The starting design was a 124-residue nanobody directed at a cupin domain-containing protein from an Anaerolineae bacterium. It sat on the target mainly through its CDR2 and CDR3 loops. All structures and outcomes here were computed, and none was measured in an assay.

Target sequence: MSSSAASPYLLFPDLLDLTVEPPQESIISRTLTKDDQLNVTLFSFAAGQALTDHSAASTAIIHILDGEAVIGLGDEKFDLKAGAWIRMEPRLTHSVFATTSLKMLLILLPKTAALKES

Starting nanobody: QVKLEESGGGLVQAGGSLRLSCAASERTSSTDAMAWFRQAPGAEREFVAVIELDVEYTYYADSVKGRFTISRDNAKVTVYLQMNNLKREDTAVYFCAVGEDWLKFIQGQGDDYWGQGTQVTVSS

Co-folded model of the target and the binder:
Amino acid sequence: MSSSAASPYLLFPDLLDLTVEPPQESIISRTLTKDDQLNVTLFSFAAGQALTDHSAASTAIIHILDGEAVIGLGDEKFDLKAGAWIRMEPRLTHSVFATTSLKMLLILLPKTAALKES
Amino acid sequence: QVKLEESGGGLVQAGGSLRLSCAASERTSSTDAMAWFRQAPGAEREFVAVIELDVEYTYYADSVKGRFTISRDNAKVTVYLQMNNLKREDTAVYFCAVGEDWLKFIQGQGDDYWGQGTQVTVSS
């Protein structure tokens, strides 16, 4: 088997179809794509699970696909549900607490090498 | 096969600082994240900190937040653990680990690619 051709797109008709219910008291993830431009990971939290305060050196986007969460952004906390979309600047401290079973998408925008024109 | 080389452990007084280093022999798809774990005498190994090497997504155990900082060297696959305001409960052998999924490290489910460990001893 050989896969030498790359598709010019990735299509997920329904991201929720890719989710799996995590074991009790756990968080699981699935990398959807990862390259120099974009890291996209799909997360499933059991109710009550959390990622406590942390950060990334890149721009990060959280999109809640299903369920409810308390999202910490810097010193503030927000009760959010499916449909929420958050862009975080690099190094912003954030947290996620799953109020219910939670499905969310994490998108990270790695720094790309700038083309130097000199 | 990735090889890990840890250094920087030692004896330090409470309130002091140490900086641990871990160098990986190469970067592969199985080296997307590097983590520190520690094991005190008679205790189970516990997660300390992890960094995802591309975007520097960092996560810390609650017991070390605000005191420890994980970072990496842009020029090579080397991570550092800066440990400040050390306490007696930080005494342990510290292990570097490498894997492809940082989330598994924070849940104690990571792959078994470990260094040989470096001793940190905090005295009063």
């Amino acid at each position: 088997m050989s896969s030498s051709a790359a598709s010019p797109y990735l299509l997920f008709p329904d991201l929720l179809d890719l989710t799996v219910e995590p074991p009790q008291e756990s968080i699981i993830s699935r990398t959807l794509t990862k390259d120099d431009q974009l890291n996209v990971t799909l997360f499933s939290f059991a109710a009550g699970q959390a990622l406590t305060d942390h950060s990334a050196a890149s721009t990060a986007i959280i999109h809640i696909l299903d369920g409810e969460a308390v999202i910490g952004l810097g010193d503030e906390k927000f009760d959010l549900k499916a449909g929420a979309w958050i862009r975080m600047e690099p190094r912003l401290t954030h947290s996620v607490f799953a109020t219910t079973s939670l499905k969310m998408l994490l998108i990270l925008l790695p720094k790309t090498a700038a083309l130097k024109e000199s | 096969q990735v090889k890990l080389e840890e250094s920087g452990g030692g004896l330090v007084q409470a309130g002091g600082s140490l900086r641990l280093s871990c160098a990986a022999s190469e970067r592969t798809s199985s080296t997307d994240a590097m983590a520190w774990f520690r094991q005190a005498p008679g205790a189970e190994r516990e997660f300390v900190a992890v960094i995802e090497l591309d975007v520097e997504y960092t996560y810390y155990a609650d017991s070390v937040k605000g005191r420890f900082t994980i970072s990496r060297d842009n020029a090579k696959v080397t991570v550092y653990l800066q440990m400040n305001n050390l306490k007696r409960e930080d005494t342990a052998v510290y292990f570097c680990a490498v894997g492809e999924d940082w989330l598994k490290f924070i849940q104690g489910q990571g792959d078994d690619y470990w260094g040989q460990g470096t001793q940190v001893t905090v005295s009063s």

Residues are numbered sequentially along each chain, without an antibody numbering scheme. The binder's CDR2 ran beside the target's loop from Thr52 to Ser58, making backbone hydrogen bonds to target Ser55 and Ala57. Binder Asp32, Glu52 and Asp54 formed salt bridges with target Lys34, while CDR3 covered a hydrophobic patch comprising target Ile27, Phe43 and Leu51. Each variant was made from the best design so far, the incumbent, and compared with it.

## Variant 1

Y59N, D101S and L103V were introduced together. In CDR2, Tyr59 had packed against target Leu51, Thr52 and His54 and hydrogen-bonded to Thr52. In CDR3, Asp101 had grazed target Ser29, and Leu103 had covered target Ile27, Ile28, Ser29 and Phe43. Predicted affinity fell sharply, and no reliable pose emerged. Smaller side chains may have left both surfaces underfilled, though no single substitution could be blamed.

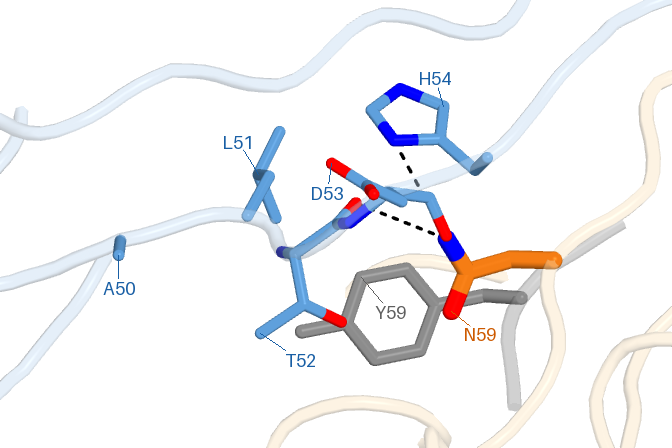
Y59N near target Leu51, Thr52 and His54, with the old side chain gray, the new one orange and target residues blue. Throughout, dashed lines are the polar contacts of just the one model drawn; a bond that most other predictions lack is treated as absent in the text.

## Variant 2

I106P replaced a CDR3 isoleucine that rested on target Leu51. The variant ranked lower. Proline made no lasting contact, and although binder Leu103 now reached Leu51, this apparently did not make up for the lost packing or a more constrained loop.

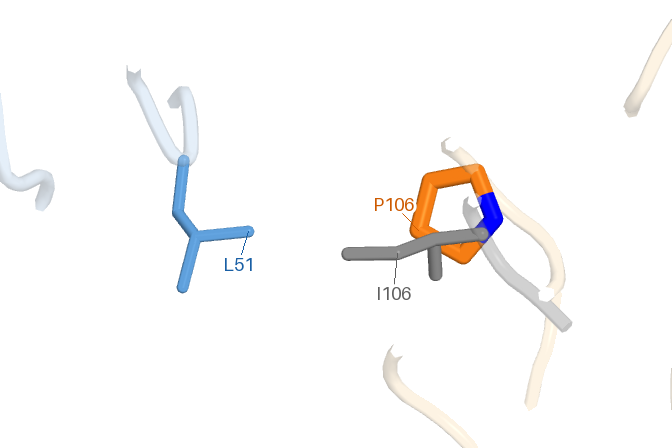
I106P beside target Leu51.

## Variant 3

D32S removed the CDR1 carboxylate that paired with target Lys34. Computed binding was essentially unchanged, and the starting design remained the incumbent. Serine only brushed the lysine, so this salt bridge seemed dispensable, perhaps because other binder acids lay nearby.

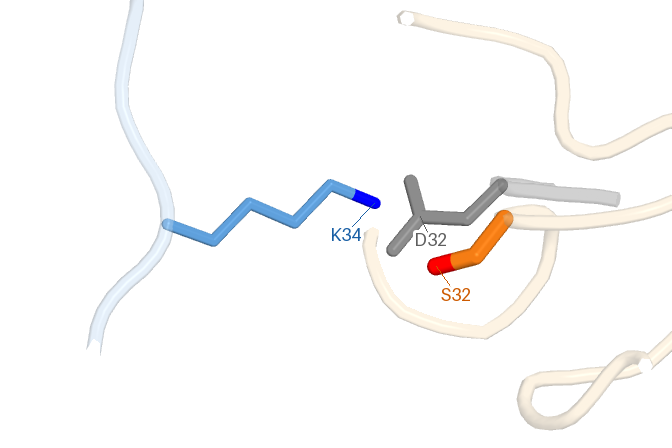
D32S beside target Lys34.

## Variant 4

Y57P changed a CDR2 tyrosine that hydrogen-bonded to target His54 and packed against His54, Ala56, Leu106 and Leu108. This variant came out far behind in the prediction, with no dependable pose. Proline lacks an amide hydrogen and restricts the backbone, which may have disturbed the pairing of CDR2 with the target's loop.

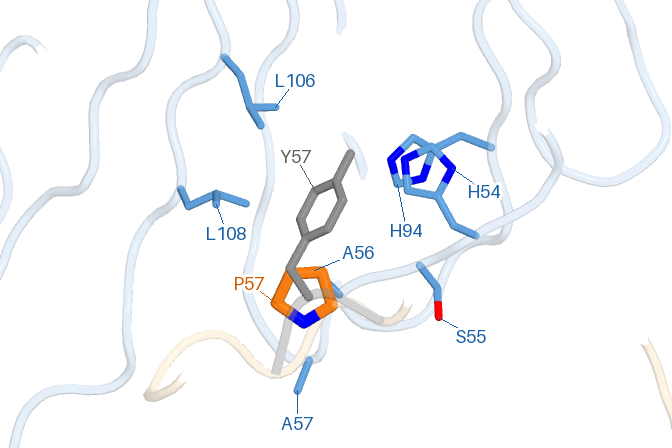
Y57P, laid onto the earlier design's pose, near target His54, Ala56, Leu106 and Leu108.

## Variant 5

D54S, Y57R and L103E altered the binder's acid facing target Lys34, its tyrosine against target His54 and its leucine on target Ile27 and Phe43. Computed binding went down steeply. The binder could not be placed with confidence. Burying charges on largely nonpolar surfaces is costly and was a plausible cause, but the substitutions were not separated.

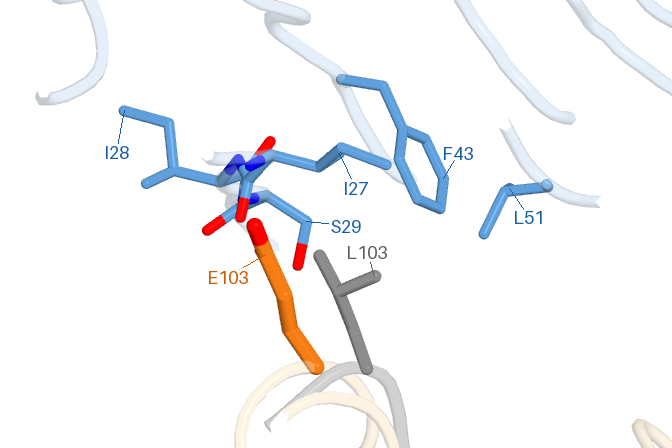
L103E, laid onto the earlier design's pose, near target Ile27, Ser29 and Phe43.

## Variant 6

Y57N and L103F again replaced the binder's tyrosine beside target His54 and its leucine over target Ile27 and Phe43. The pair was far inferior by the score and gave no trustworthy pose. A rigid phenyl ring may have fitted the patch poorly, or asparagine may have been unsuited to the CDR2 contact.

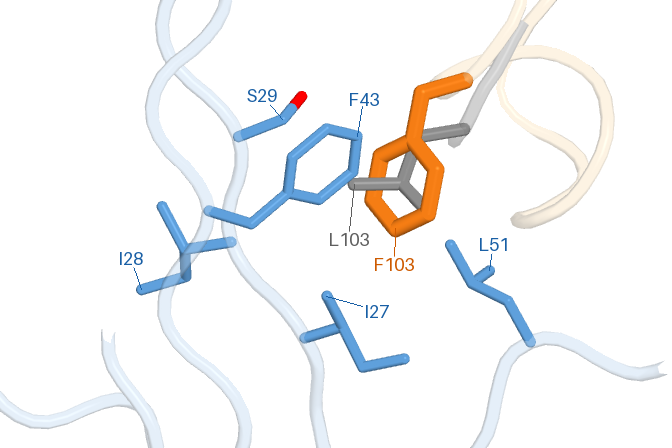
L103F near target Ile27, Phe43 and Leu51.

## Variant 7

T58G was combined with W102Y. Binder Thr58 had hydrogen-bonded to the backbone of target Ser55 through both main chain and side chain, and binder Trp102 had lain on target Phe43 and Leu51. Predicted affinity dropped a long way, and the pose became uncertain. Glycine could have loosened CDR2, while tyrosine offered less nonpolar surface than tryptophan.

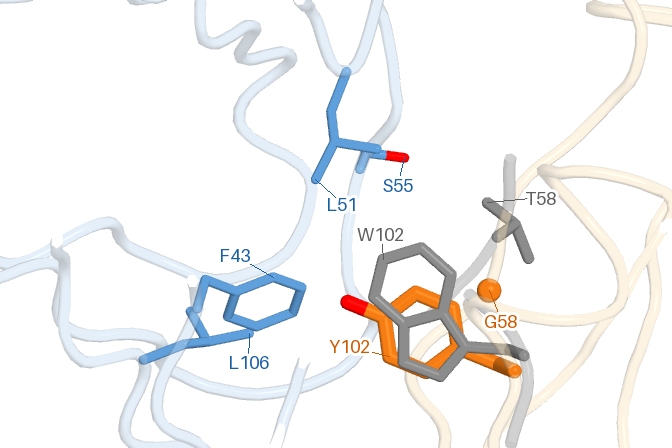
T58G and W102Y near target Ser55, Phe43 and Leu51.

## Variant 8

D54S, L103R and Q107I came next. Binder Asp54 had paired with target Lys34, Leu103 had sat on the hydrophobic patch, and Gln107 had packed on target Ile27 and hydrogen-bonded to its backbone. The variant ranked far lower and had no convincing pose. Arginine would bring charge onto the patch, and an isoleucine side chain cannot hydrogen-bond, so either might have contributed.

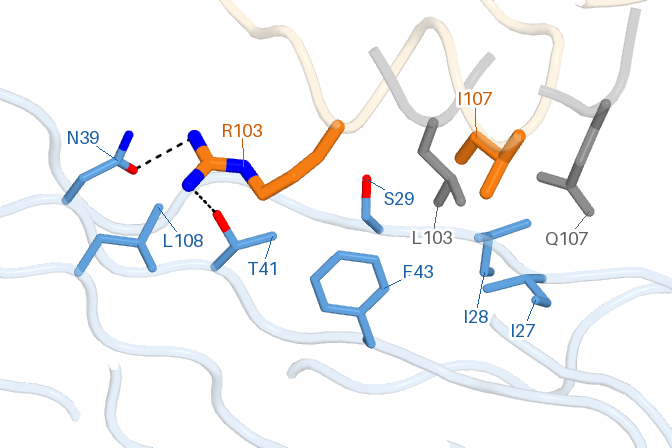
L103R and Q107I near target Ile27, Ser29 and Phe43.

## Variant 9

E56Q and Y57T changed adjacent CDR2 residues. Glu56 had packed on target Ala57 and shared a backbone hydrogen bond with it, while Tyr57 had reached target His54, Ala56, Leu106 and Leu108. Predicted affinity rose, and this variant became the incumbent.

Binder Gln56 kept only the packing, Thr57 lightly touched the target, and binder Trp102 left target Phe43. These sparser contacts did not explain the gain. Threonine favors an extended backbone and may have suited this segment, but removing the neighboring charge could also have mattered.

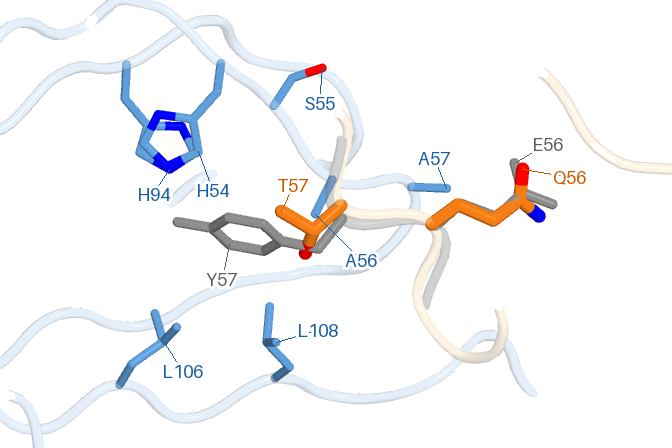
Y57T and E56Q near target His54, Ser55, Ala56, Ala57 and Leu108.

## Variant 10

Y59L exchanged the binder's tyrosine on target Leu51, Thr52 and His54 for an aliphatic residue. The result was much inferior by the score. The binder adopted a different pose, with Leu59 on target Ile27 and Phe43, suggesting that the tyrosine's ring and hydrogen bonds had helped fix its orientation.

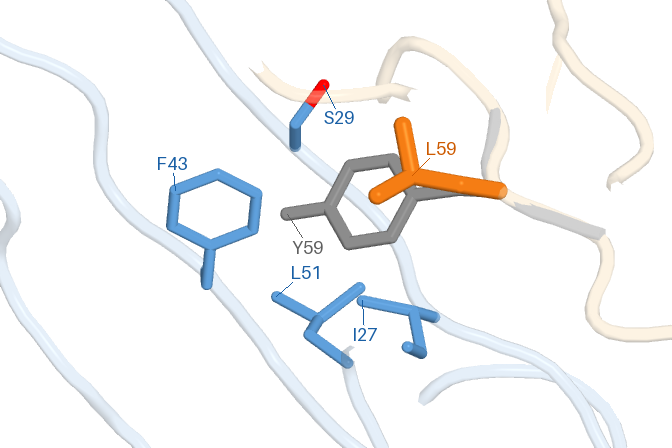
Y59L, with the old binder laid onto the new pose, near target Ile27 and Phe43.

## Variant 11

Q56D, D101N and L103I were made together. Binder Gln56 had rested on target Ala57, Asp101 had barely reached target Ser29, and Leu103 had packed on target Ile27, Ile28 and Phe43. Computed binding went up, and all three were carried forward.

Binder Asn101 now hydrogen-bonded to Ser29, and Ile103 spanned target Ile27, Ser29, Phe43 and Leu51. Binder Asp56 made only glancing contacts, and the salt bridge from binder Glu52 to target Lys34 disappeared. A better CDR3 fit was a reasonable explanation, although no substitution was isolated.

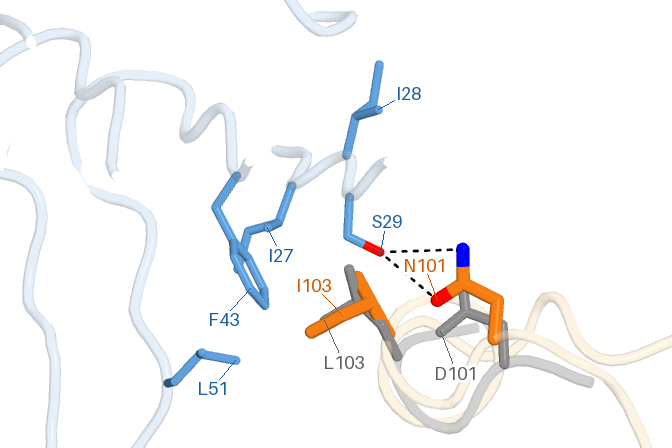
L103I and D101N near target Ile27, Ser29, Phe43 and Leu51.

## Variant 12

D32N and T58K replaced the binder's aspartate paired with target Lys34 and its threonine backbone-bonded to target Ser55. The design ranked far below the incumbent, without a credible pose. Since serine had been tolerated at position 32, the long, charged Lys58 was the likelier cause, though it was not tested alone.

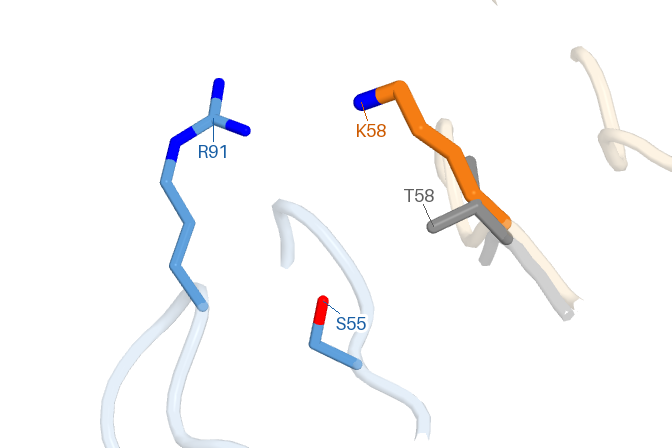
T58K, laid onto the earlier design's pose, near target Ser55 and Arg91.

## Variant 13

V55W, T57F and W102F each installed an aromatic residue. Binder Val55 had made a backbone hydrogen bond to target Ala57 and packed on target Ser58, Leu108 and Pro110. Binder Thr57 had skimmed the target around His54, and Trp102 had touched target Leu51. Predicted affinity fell heavily.

Trp55 spread over target Gln37 to Asn39 and Leu108 to Pro110 but lost the backbone bond. Phe57 met target His54, Phe102 met target Phe43, and salt bridges formed to target Lys34 and Lys111. The added contacts did not compensate, possibly because the extra bulk pushed CDR2 off its backbone pairing.

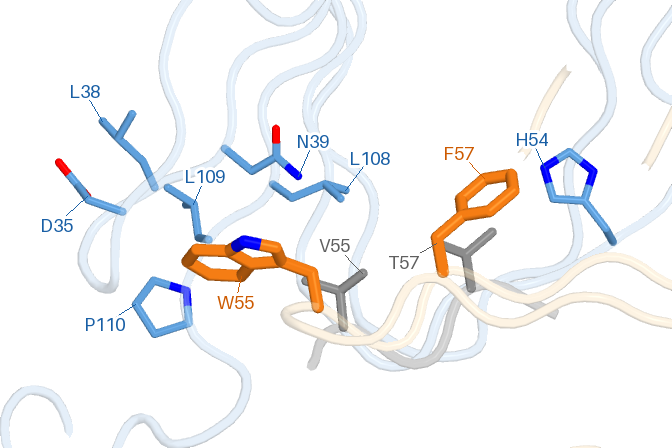
V55W and T57F near target Asn39, His54, Leu108 and Pro110.

## Variant 14

T57P replaced the binder's threonine that lightly contacted target His54, Ser55, Ala56 and Leu108. It came out far behind in the prediction, even though proline packed on Leu108. With so little side-chain contact to lose, the result pointed to a backbone problem, as with Y57P.

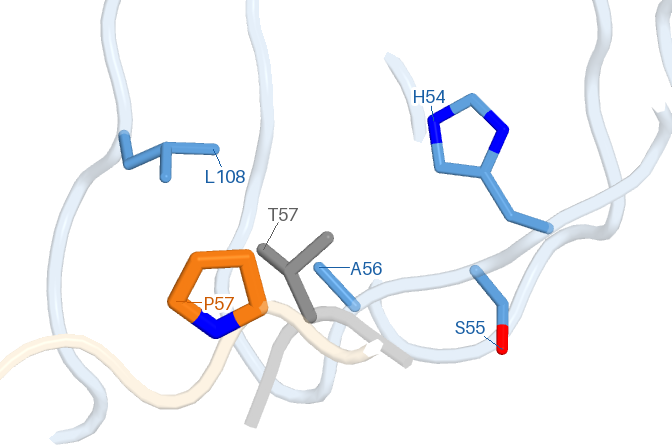
T57P near target His54, Ser55, Ala56 and Leu108.

## Variant 15

D54Q lengthened and neutralized a CDR2 residue that by then only grazed target Lys34. The variant was superior by the score and became the incumbent.

Gln54 packed against target Lys34, Asn39 and Pro110, and hydrogen-bonded to Asn39 and the backbone of target Asp35. Binder Glu52 regained its salt bridge to Lys34, while Trp102 lost target Leu51. Glutamine's extra reach and its ability to donate as well as accept hydrogen bonds probably suited this polar site, which also held target Asp35 and Asp36.

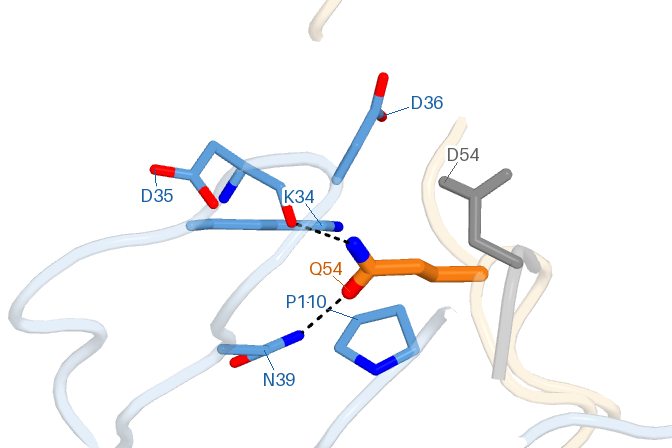
D54Q near target Lys34, Asp35, Asn39 and Pro110.

## Variant 16

Y59N, this time alone, replaced the binder's tyrosine on target Leu51, Thr52 and His54. Computed binding went down markedly. Asn59 hydrogen-bonded to Thr52 and the backbone of target Asp53, and binder Trp102 picked up Leu51 and His54. However, binder Lys65 lost its bonds to Thr52 and Asp53, and binder Glu52 lost its salt bridge. Hydrogen bonding apparently could not stand in for the ring's packing.

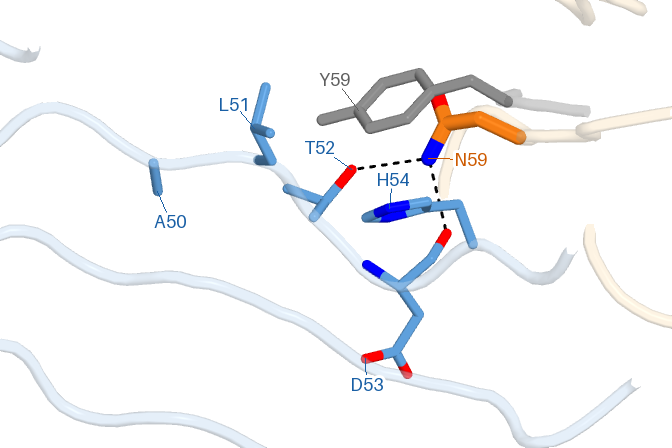
Y59N near target Leu51, Thr52, Asp53 and His54.

## Variant 17

I51P changed a CDR2 isoleucine that had no persistent contact with the target. The variant ranked much lower, and its pose could not be established. The effect was presumably indirect, through the support this residue gave the loop.

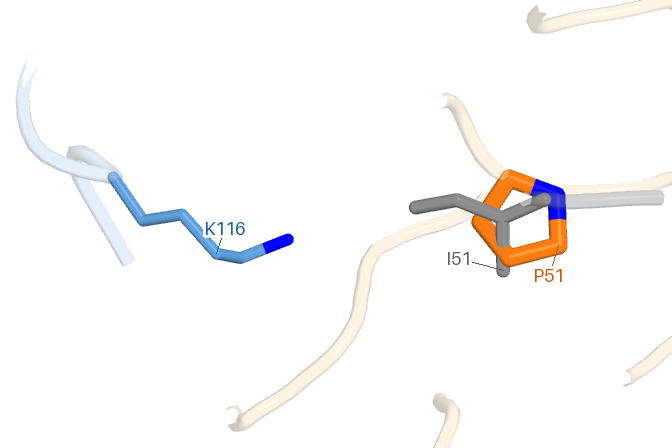
I51P, laid onto the earlier design's pose, with target Lys116.

## Variant 18

I51T put a smaller, polar residue at the same noncontacting binder position. Here too predicted affinity fell substantially. Threonine stayed clear of the target, but contacts shifted elsewhere: binder Gln54 stopped packing on target Asn39, Asn101 lost its bond to target Ser29, and Ile103 traded target Leu51 for Ser29. Binder Asp56 and Trp102 gained some packing. Both substitutions at position 51 suggested that isoleucine helped shape the binding surface from within.

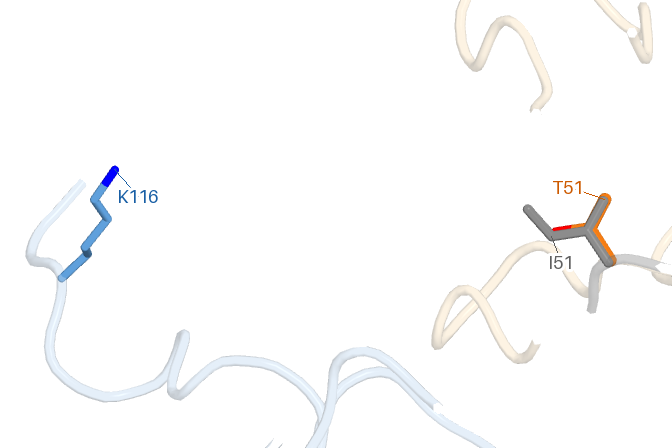
I51T with target Lys116.

## The final design and the target's preferences

The best design was variant 15, which carried D54Q, E56D, Y57T, D101N and L103I relative to the start. It ranked far higher than the starting nanobody, and its interface was predicted with confidence.

Final nanobody: QVKLEESGGGLVQAGGSLRLSCAASERTSSTDAMAWFRQAPGAEREFVAVIELQVDTTYYADSVKGRFTISRDNAKVTVYLQMNNLKREDTAVYFCAVGENWIKFIQGQGDDYWGQGTQVTVSS

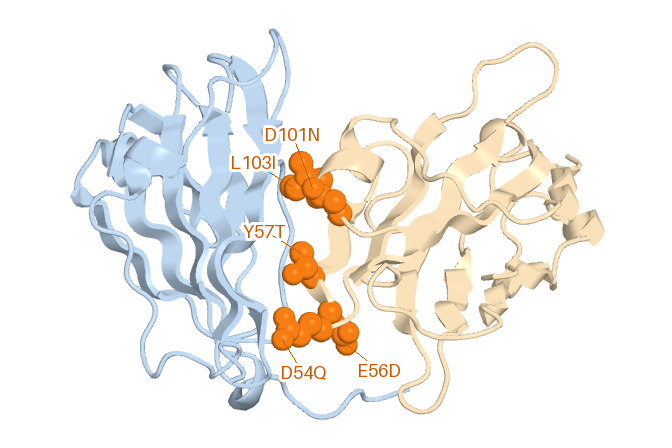
The final complex, with the target pale blue, the binder pale orange and side chains that differ from the start as orange spheres.

The predictions favored a CDR2 whose backbone paired with target Ala57 and Ser55 through the compact binder residues Val55 and Thr58. Tyrosine was preferred at binder position 59, combining ring packing on target Leu51 and His54 with hydrogen bonds to target Thr52, which framework Lys65 also engaged. Position 54 favored a neutral amide long enough to reach target Asp35 and Asn39. Binder Glu52 and Asp32 paired with target Lys34, though the Asp32 bridge appeared expendable, and position 57 did not need a large side chain.

In CDR3, the predictions favored a medium-sized aliphatic residue at position 103 over target Ile27, Phe43 and Leu51, flanked by amides: Asn101 for target Ser29 and Gln107 for the backbone of target Ile27. The evidence here came from combined substitutions and was less direct.

The clearest things to avoid were proline at binder positions 51, 57 and 106, replacing Tyr59 with leucine or asparagine, and making Ile51 smaller and polar. Charge or an aromatic ring at 103, tryptophan at 55, and glycine or lysine at 58 were also suspect, though each was tried only in combination.